Designing a minibinder against a DUF3224 domain protein

How does a helical binder hold on to a surface of strands and loops, where aromatic rings and prolines lie among polar side chains and backbone groups? Covering nonpolar surface is generally favorable, but each polar group taken out of water needs a new partner. The target posing this problem is a DUF3224 domain-containing protein from Actinomycetes, and the binder has 85 residues, with two helices joined by a loop.

Target sequence: MRASGTFIVADFTPSPVPSPTIETATPVGLATMGKQFEGEVTGRATTLFTAAFDQSTGTGTYVAMESFEGSLHDRSGTFNFAHSATTTGEDRQHELFVIVPGSGTGDLAGITGSGGIAVDPDGTHRIWFDYT

Starting binder: SRSEREVRDLQFLVRTSEAGFQLGMQLLGPEPPERGMNTPDRRRAREQFRRLREQFRRFMRRLRAELRRAIERYERSRANGGDDD

A model of the two together, with the target as the first chain:
């Protein structure tokens, strides 16, 4: 089953973390985002976002854990999904997108699967879930 | 020292907040194209990005003000022969 939609980032709030005891060339930060979804995916999510990014080269990786509330088609409830990507400037590489098994509630209880994120030429962010 | 740790932690937060926002907006945010037709969808994307960028700039102004105050506390602590470790 596939549900497709679009999303916007409604906010972005960095979260404090203690300075790490292990320092790398790309210090790792933490933030939260709010997302709003439209289409066959409707609702909202709270995102925990972590990233290591070299601003001078435009190279980095993020990992995100989402808490979604809303509907996929006519199935309503909550679930978690995780995703990540690496960029070298204008691309997305080494992508992960997984629905967290056991995270579903309501009509989404038992949801499992995968999905993806893409950006249209006009800057619209699209998302899809391939689920059962 | 406690005041030294406070400055270091805030400097780290400033740096990681800037980097995280740039990557997050680049890969997940509504980054409008620089050229193209001025459609309603493109206007909404530009407006959304502007609002989000302004929200982030306000957050960073508050954070940098906090860092300045922490630096002042650290410098006062050094001038008085130590901090409150």
């Amino acid at each position: 089953m596939r549900a497709s939609g679009t999303f916007i980032v409604a906010d972005f709030t960095p979260s404090p973390v203690p300075s790490p005891t292990i320092e790398t060339a790309t210090p790792v930060g933490l933030a939260t985002m709010g997302k709003q979804f439209e289409g066959e995916v409707t609702g909202r999510a709270t995102t925990l976002f972590t990233a290591a990014f070299d601003q001078s080269t435009g190279t980095g990786t993020y990992v995100a854990m989402e808490s979604f509330e809303g509907s996929l088609h006519d199935r309503s409830g909550t679930f978690n999904f995780a995703h990540s990507a690496t960029t070298t400037g204008e691309d997305r590489q080494h992508e992960l997108f997984v629905i967290v098994p056991g995270s579903g509630t309501g009509d989404l209880a038992g949801i499992t699967g995968s999905g993806g994120i893409a950006v249209d030429p006009d800057g619209t962010h699209r998302i899809w879930f391939d689920y059962t | 020292s406690r005041s030294e740790r406070e400055v270091r932690d805030l400097q780290f937060l400033v740096r990681t907040s800037e980097a995280g926002f740039q990557l997050g907006m680049q890969l997940l945010g509504p980054e409008p194209p620089e050229r193209g037709m001025n459609t309603p969808d493109r206007r909404r994307a530009r407006e959304q990005f502007r609002r989000l960028r302004e929200q982030f700039r306000r957050f960073m102004r508050r954070l940098r003000a906090e860092l300045r105050r922490a630096i002042e506390r650290y410098e006062r602590s050094r001038a008085n022969g130590g901090d409150d470790d």

All structures and effects on binding described here are computed predictions, not laboratory measurements. Each trial edits the working design, the best binder so far, and is compared with it.

Trial 1 makes the edit Q48→M in helix 2, where the glutamine rests against target I8 and hydrogen-bonds to the backbone of target V9. The edit is predicted to be harmless. Methionine keeps the I8 contact without the hydrogen bond, which suggests that the bond adds little. Edits that make no difference are not carried forward.

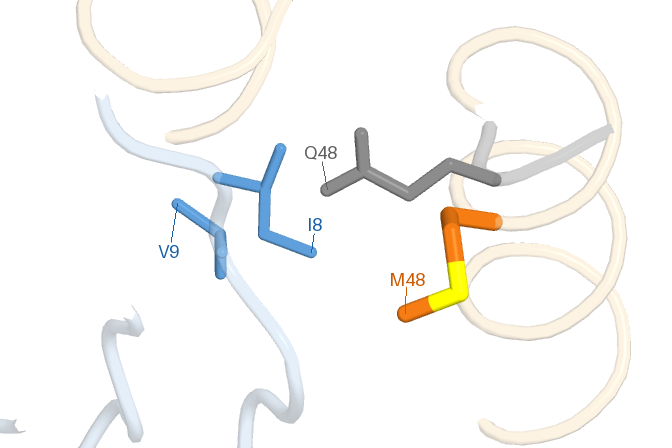
Q48→M beside target I8 and V9, with the old side chain gray, the new one orange and target residues blue. These views use one predicted model apiece and draw its polar contacts as dashes; the text counts only contacts that most of the models share.

Trial 2, R15→D, reverses the charge of a helix 1 residue lying against target P27. Predicted binding is about the same. Aspartate finds no lasting partner, so the arginine's contact seems dispensable.

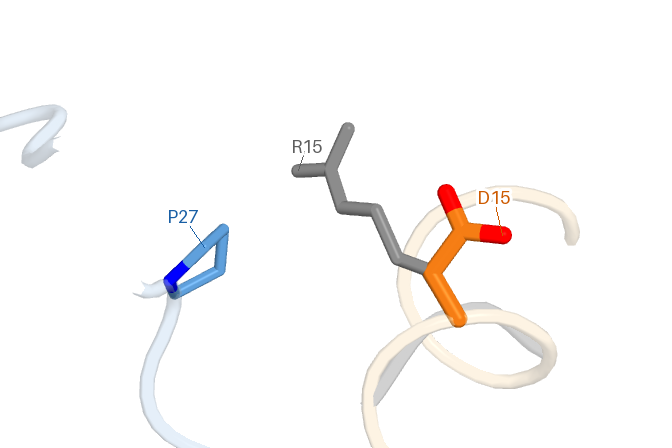
R15→D near target P27.

In trial 3, L52→Y replaces a helix 2 leucine that meets target V9 and D11. This is predicted to impair binding severely, and leucine stays. The variant cannot be placed reliably on the target; perhaps the ring is too large to fit against this strand.

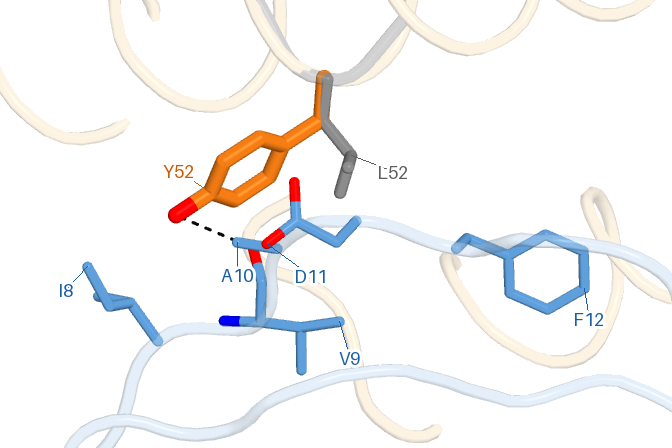
L52→Y with target residues I8 through F12.

Trial 4 is F12→I in helix 1, where the binder's ring spans target V17, S19, P20 and P27. Predicted binding hardly changes, and phenylalanine stays. Isoleucine only grazes target E23 and P27, and binder D9 loses its hydrogen bonds to target S19. A new bond from binder R15 to the backbone of target A25 may compensate.

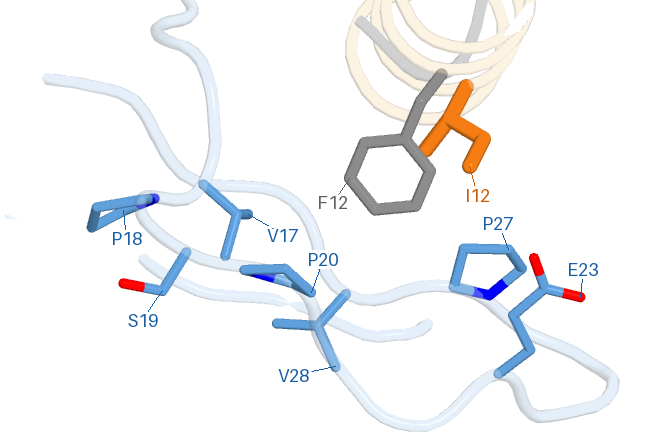
F12→I among target V17, S19, P20, E23 and P27.

Trial 5, R42→A, shortens a helix 2 arginine that has no consistent contact with the target. The edit is predicted to improve binding and enters the working design. Alanine merely brushes target D122, but helix 1 gains some contacts and loses others: binder L23 now reaches target F49, for example, and binder Q26 reaches target F53 and the G58 backbone. The benefit may therefore come indirectly, from how the binder sits.

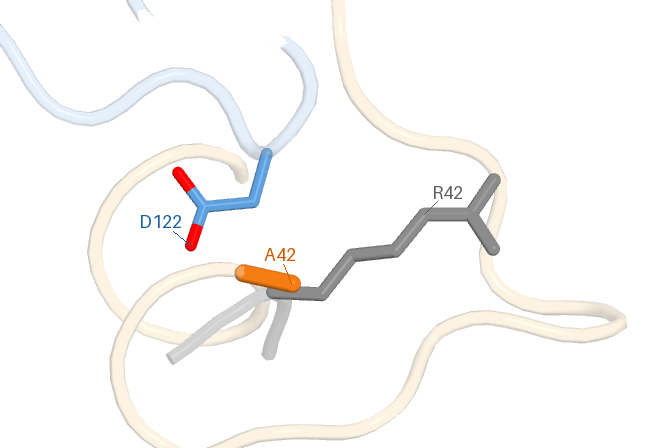
R42→A near target D122.

Trial 6 combines E18→K, Q48→M and L52→S. The glutamate grazes target Q55, the glutamine meets target I8 and V9, and the leucine meets target V9 and D11. Predicted binding is far weaker, and the set is dropped. No dependable model of the complex emerges. Since Q48→M alone is tolerated and position 52 is sensitive in trial 3, L52→S is a reasonable suspect, though E18→K cannot be cleared.

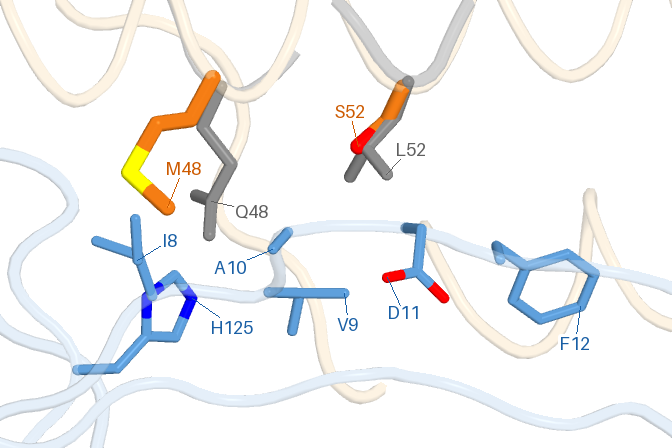
Q48→M and L52→S, laid onto the earlier design's pose, with target I8 through F12 and H125.

Trial 7 applies L23→S to a helix 1 leucine nestled against target F49 and F53. It is predicted to be very harmful and is rejected. The binder's position becomes uncertain, plausibly because a small polar serine cannot cover these aromatic rings as leucine does.

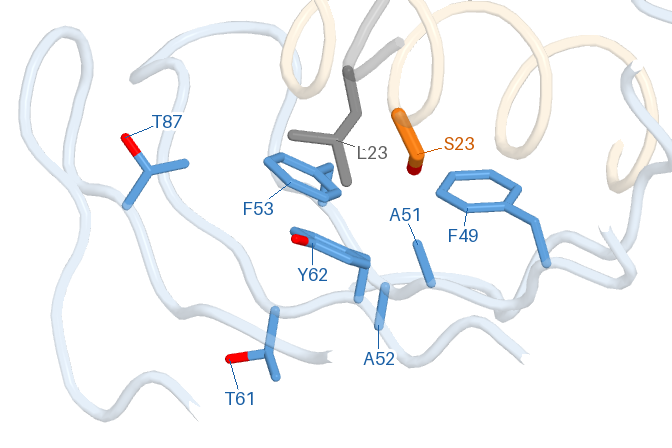
L23→S with target F49, F53, Y62 and their neighbors.

Trial 8 brings together R5→E, G20→L and D41→N. In helix 1, R5 has no regular partner and G20 only skims target F12 and F49; in helix 2, D41 lies near the likewise negative target D122. Predicted binding is stronger, and all three edits join the working design. E5 stays uninvolved, L20 fills space against target G29, L30, F49 and A51, and N41 lightly touches target D122 and T124. Added nonpolar burial and relief of charge repulsion are both plausible causes, and this trial cannot separate them.

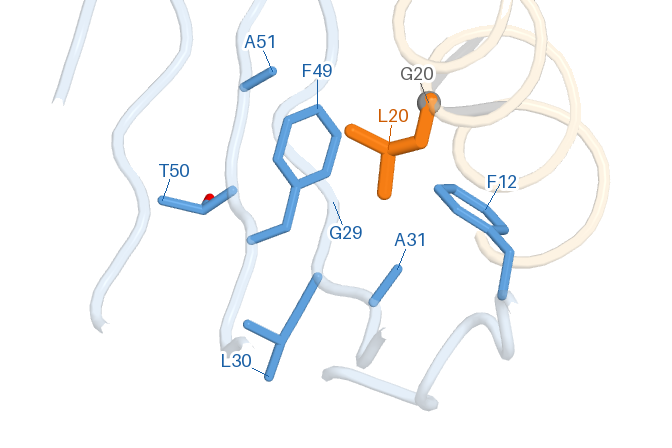
G20→L with target F12, G29, L30, F49 and A51.

In trial 9, S17→D changes a helix 1 serine that sits against target P14. Predicted binding is much weaker, so serine remains. Aspartate still touches the proline, but binder D9 and Q22 lose hydrogen bonds to the target backbone, and binder T16 leaves target G29. A charge pressed against a nonpolar ring may be costly enough to shift the helix.

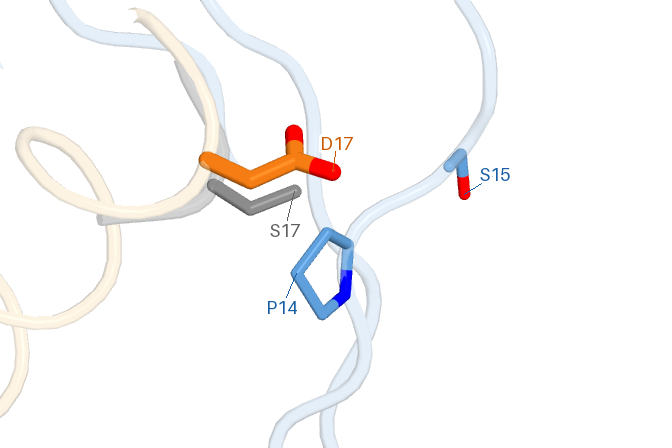
S17→D beside target P14 and S15.

Trial 10 makes three helix 1 edits, L20→Y, F21→V and L27→I. Binder L20 covers the patch around target G29 and A51, binder F21 meets target F12, and binder L27 meets target F49 and Y62. Together they are predicted to impair binding greatly, and none is kept. Tyrosine adds hydrogen bonds to the backbone of target G29 and A51, while valine loses hold of the target and isoleucine retains only Y62. Crowding, lost packing or the lower helix preference of valine and isoleucine could each contribute.

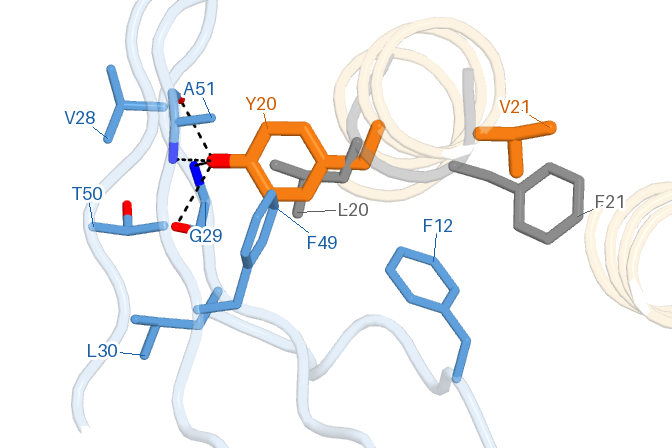
L20→Y and F21→V with target F12, G29, F49 and A51.

Trial 11, A45→E, alters a helix 2 alanine facing target G123. The edit is predicted to be harmful and is set aside. Glutamate keeps that contact, but binder L28 parts from target V9 and H125, and binder R44 from target I8. So close an approach to the target backbone probably suits a small, uncharged side chain.

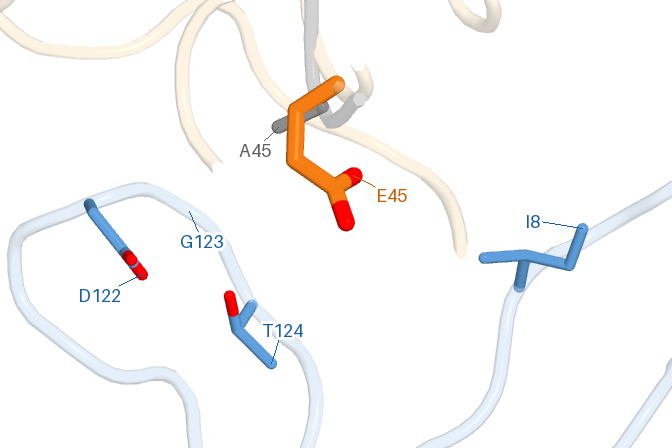
A45→E with target I8, D122, G123 and T124.

Trial 12 tests L20→V, at the leucine touching target G29, L30, F49 and A51. Predicted binding holds level, and the working design keeps leucine. Valine contacts target F12 and G29, so a smaller aliphatic group appears sufficient here.

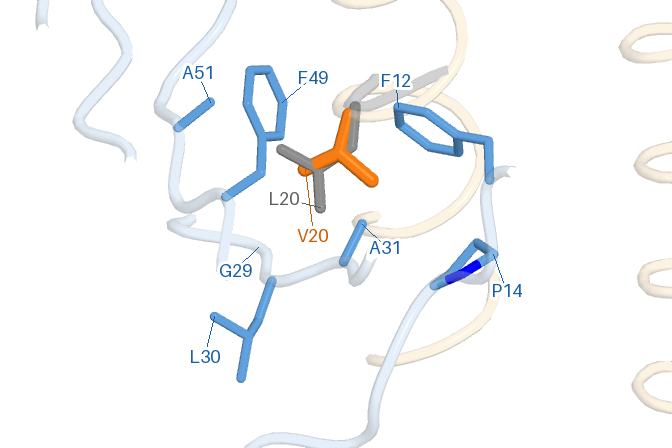
L20→V with target F12, G29, L30, F49 and A51.

Trial 13, T39→S, concerns a loop threonine with no persistent target contact. It is predicted to be harmless but is not adopted. Serine is equally uninvolved, and a new contact between binder R8 and target S19 brings no evident benefit.

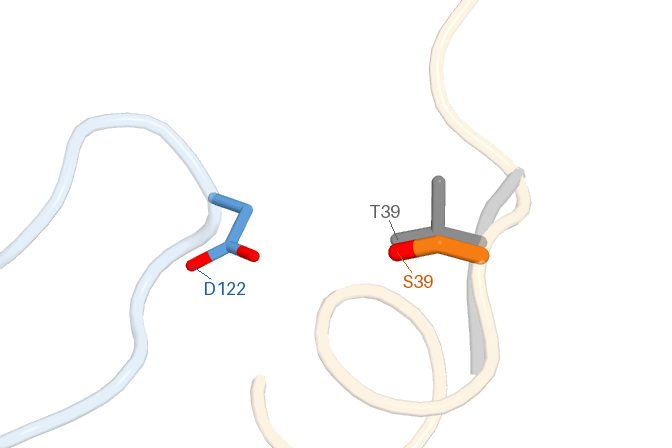
T39→S with target D122.

In trial 14, L27→M replaces the leucine lying against target F49 and Y62. Predicted binding is essentially unchanged, so leucine stays. Methionine keeps Y62 and trades F49 for target T87 and R92, apparently an even exchange.

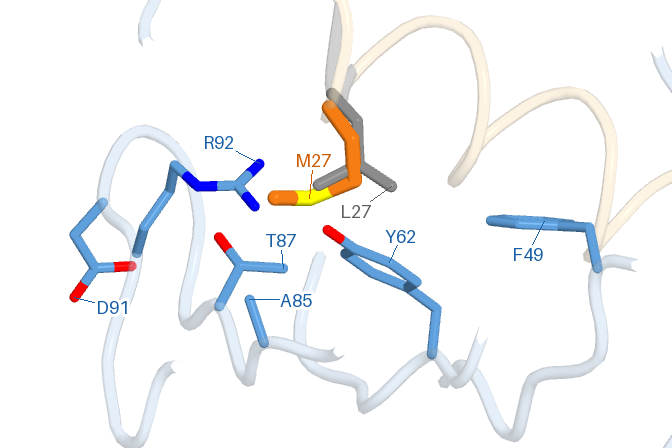
L27→M among target F49, Y62, T87 and R92.

Trial 15 is G24→L, at a helix 1 glycine that makes no sustained contact with the target. The edit is predicted to be helpful and is carried forward. Leucine reaches target F12 and M33, and among other shifts, binder Q55 gains a hydrogen bond to the backbone of target D11. The new side chain probably fills a nonpolar gap, and replacing glycine may also steady the helix.

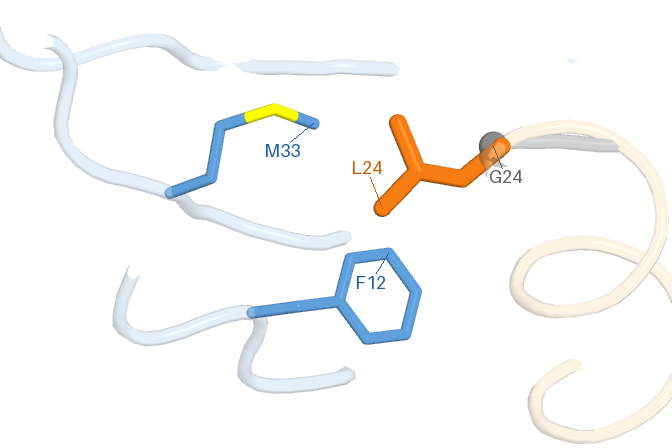
G24→L beside target F12 and M33.

Trial 16, E18→Q, removes the charge from a helix 1 residue in glancing contact with target Q55. Predicted binding is about the same, and glutamate remains. Glutamine touches that residue just as lightly, suggesting that the negative charge matters little.

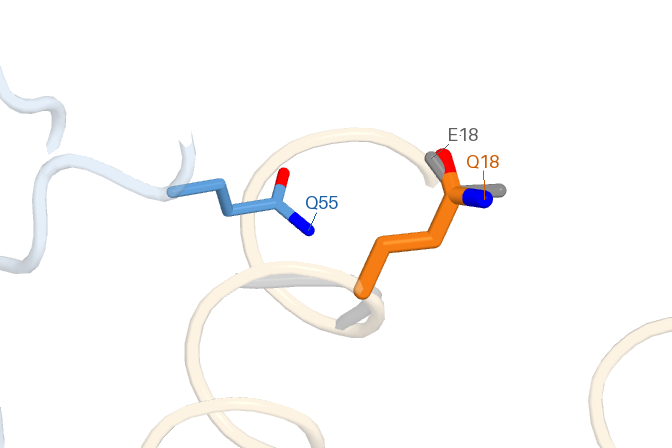
E18→Q near target Q55.

Trial 17 applies L13→F to a helix 1 leucine resting on target P16. This is predicted to be harmless, and the working design stays as it is. The ring spreads over target P14, S15 and P16, while binder Q55 loses its bond to target D11, so gains and losses may cancel.

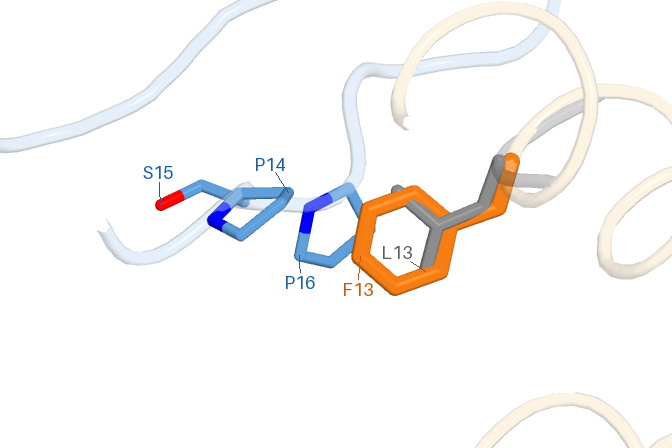
L13→F along target P14, S15 and P16.

Trial 18 combines Q26→L, Q48→F and F59→N. In helix 1, Q26 lies against target F53 and hydrogen-bonds to target T87 and the backbone of G58 and G89. In helix 2, Q48 meets target I8 and V9, and F59 covers target P14. Predicted binding is weaker, and the edits are discarded. Leucine still touches target F53 and G89 but cannot make the glutamine's bonds. Phenylalanine meets target I8, V9 and H125, and asparagine trades the proline for a bond to the backbone of target F12. Lost polar pairing at position 26 is a plausible cause, but no edit is isolated.

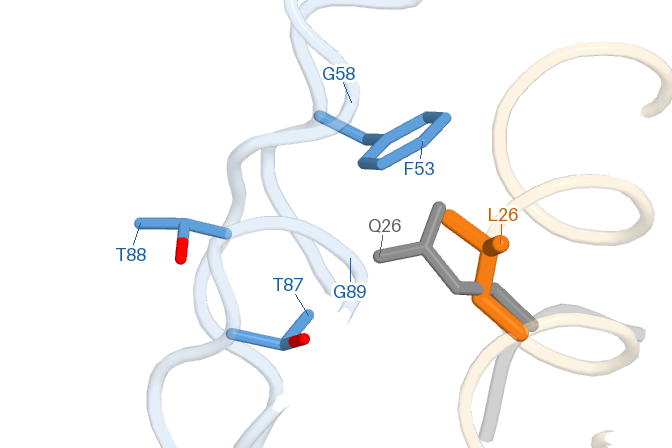
Q26→L with target F53, G58, T87, T88 and G89.

The best design overall is that of trial 15, carrying R5→E, G20→L, G24→L, D41→N and R42→A. Its predicted binding is far stronger than that of the start, and its interface is modelled with confidence.

Final binder: SRSEEEVRDLQFLVRTSEALFQLLMQLLGPEPPERGMNTPNARRAREQFRRLREQFRRFMRRLRAELRRAIERYERSRANGGDDD

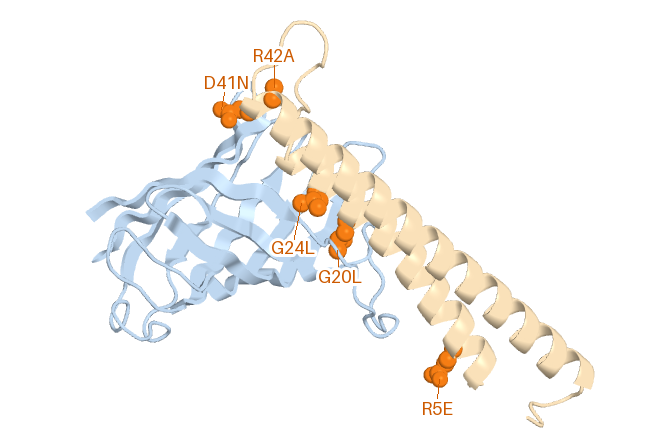
The whole final complex, with the target pale blue, the binder pale orange and side chains that differ from the start as orange spheres.

For this target, the predictions favor a nonpolar face on helix 1, with leucines at binder positions 20, 23, 24 and 27 covering target F12, M33, F49, A51, F53 and Y62. The evidence is most direct at 23 and 24, while valine also serves at 20 and methionine at 27. Helix 2 is favored with leucine at 52 against target V9 and alanine at 42 and 45. A hydrogen-bonding glutamine at 26 and a neutral residue at 41, beside target D122, are supported only by combined edits. Binder positions 12, 13, 15, 18, 39 and 48 each accept the single substitution tried. The predictions argue against serine at 23, tyrosine and possibly serine at 52, and acidic side chains at 17 and 45, where the binder comes close to target P14 and G123.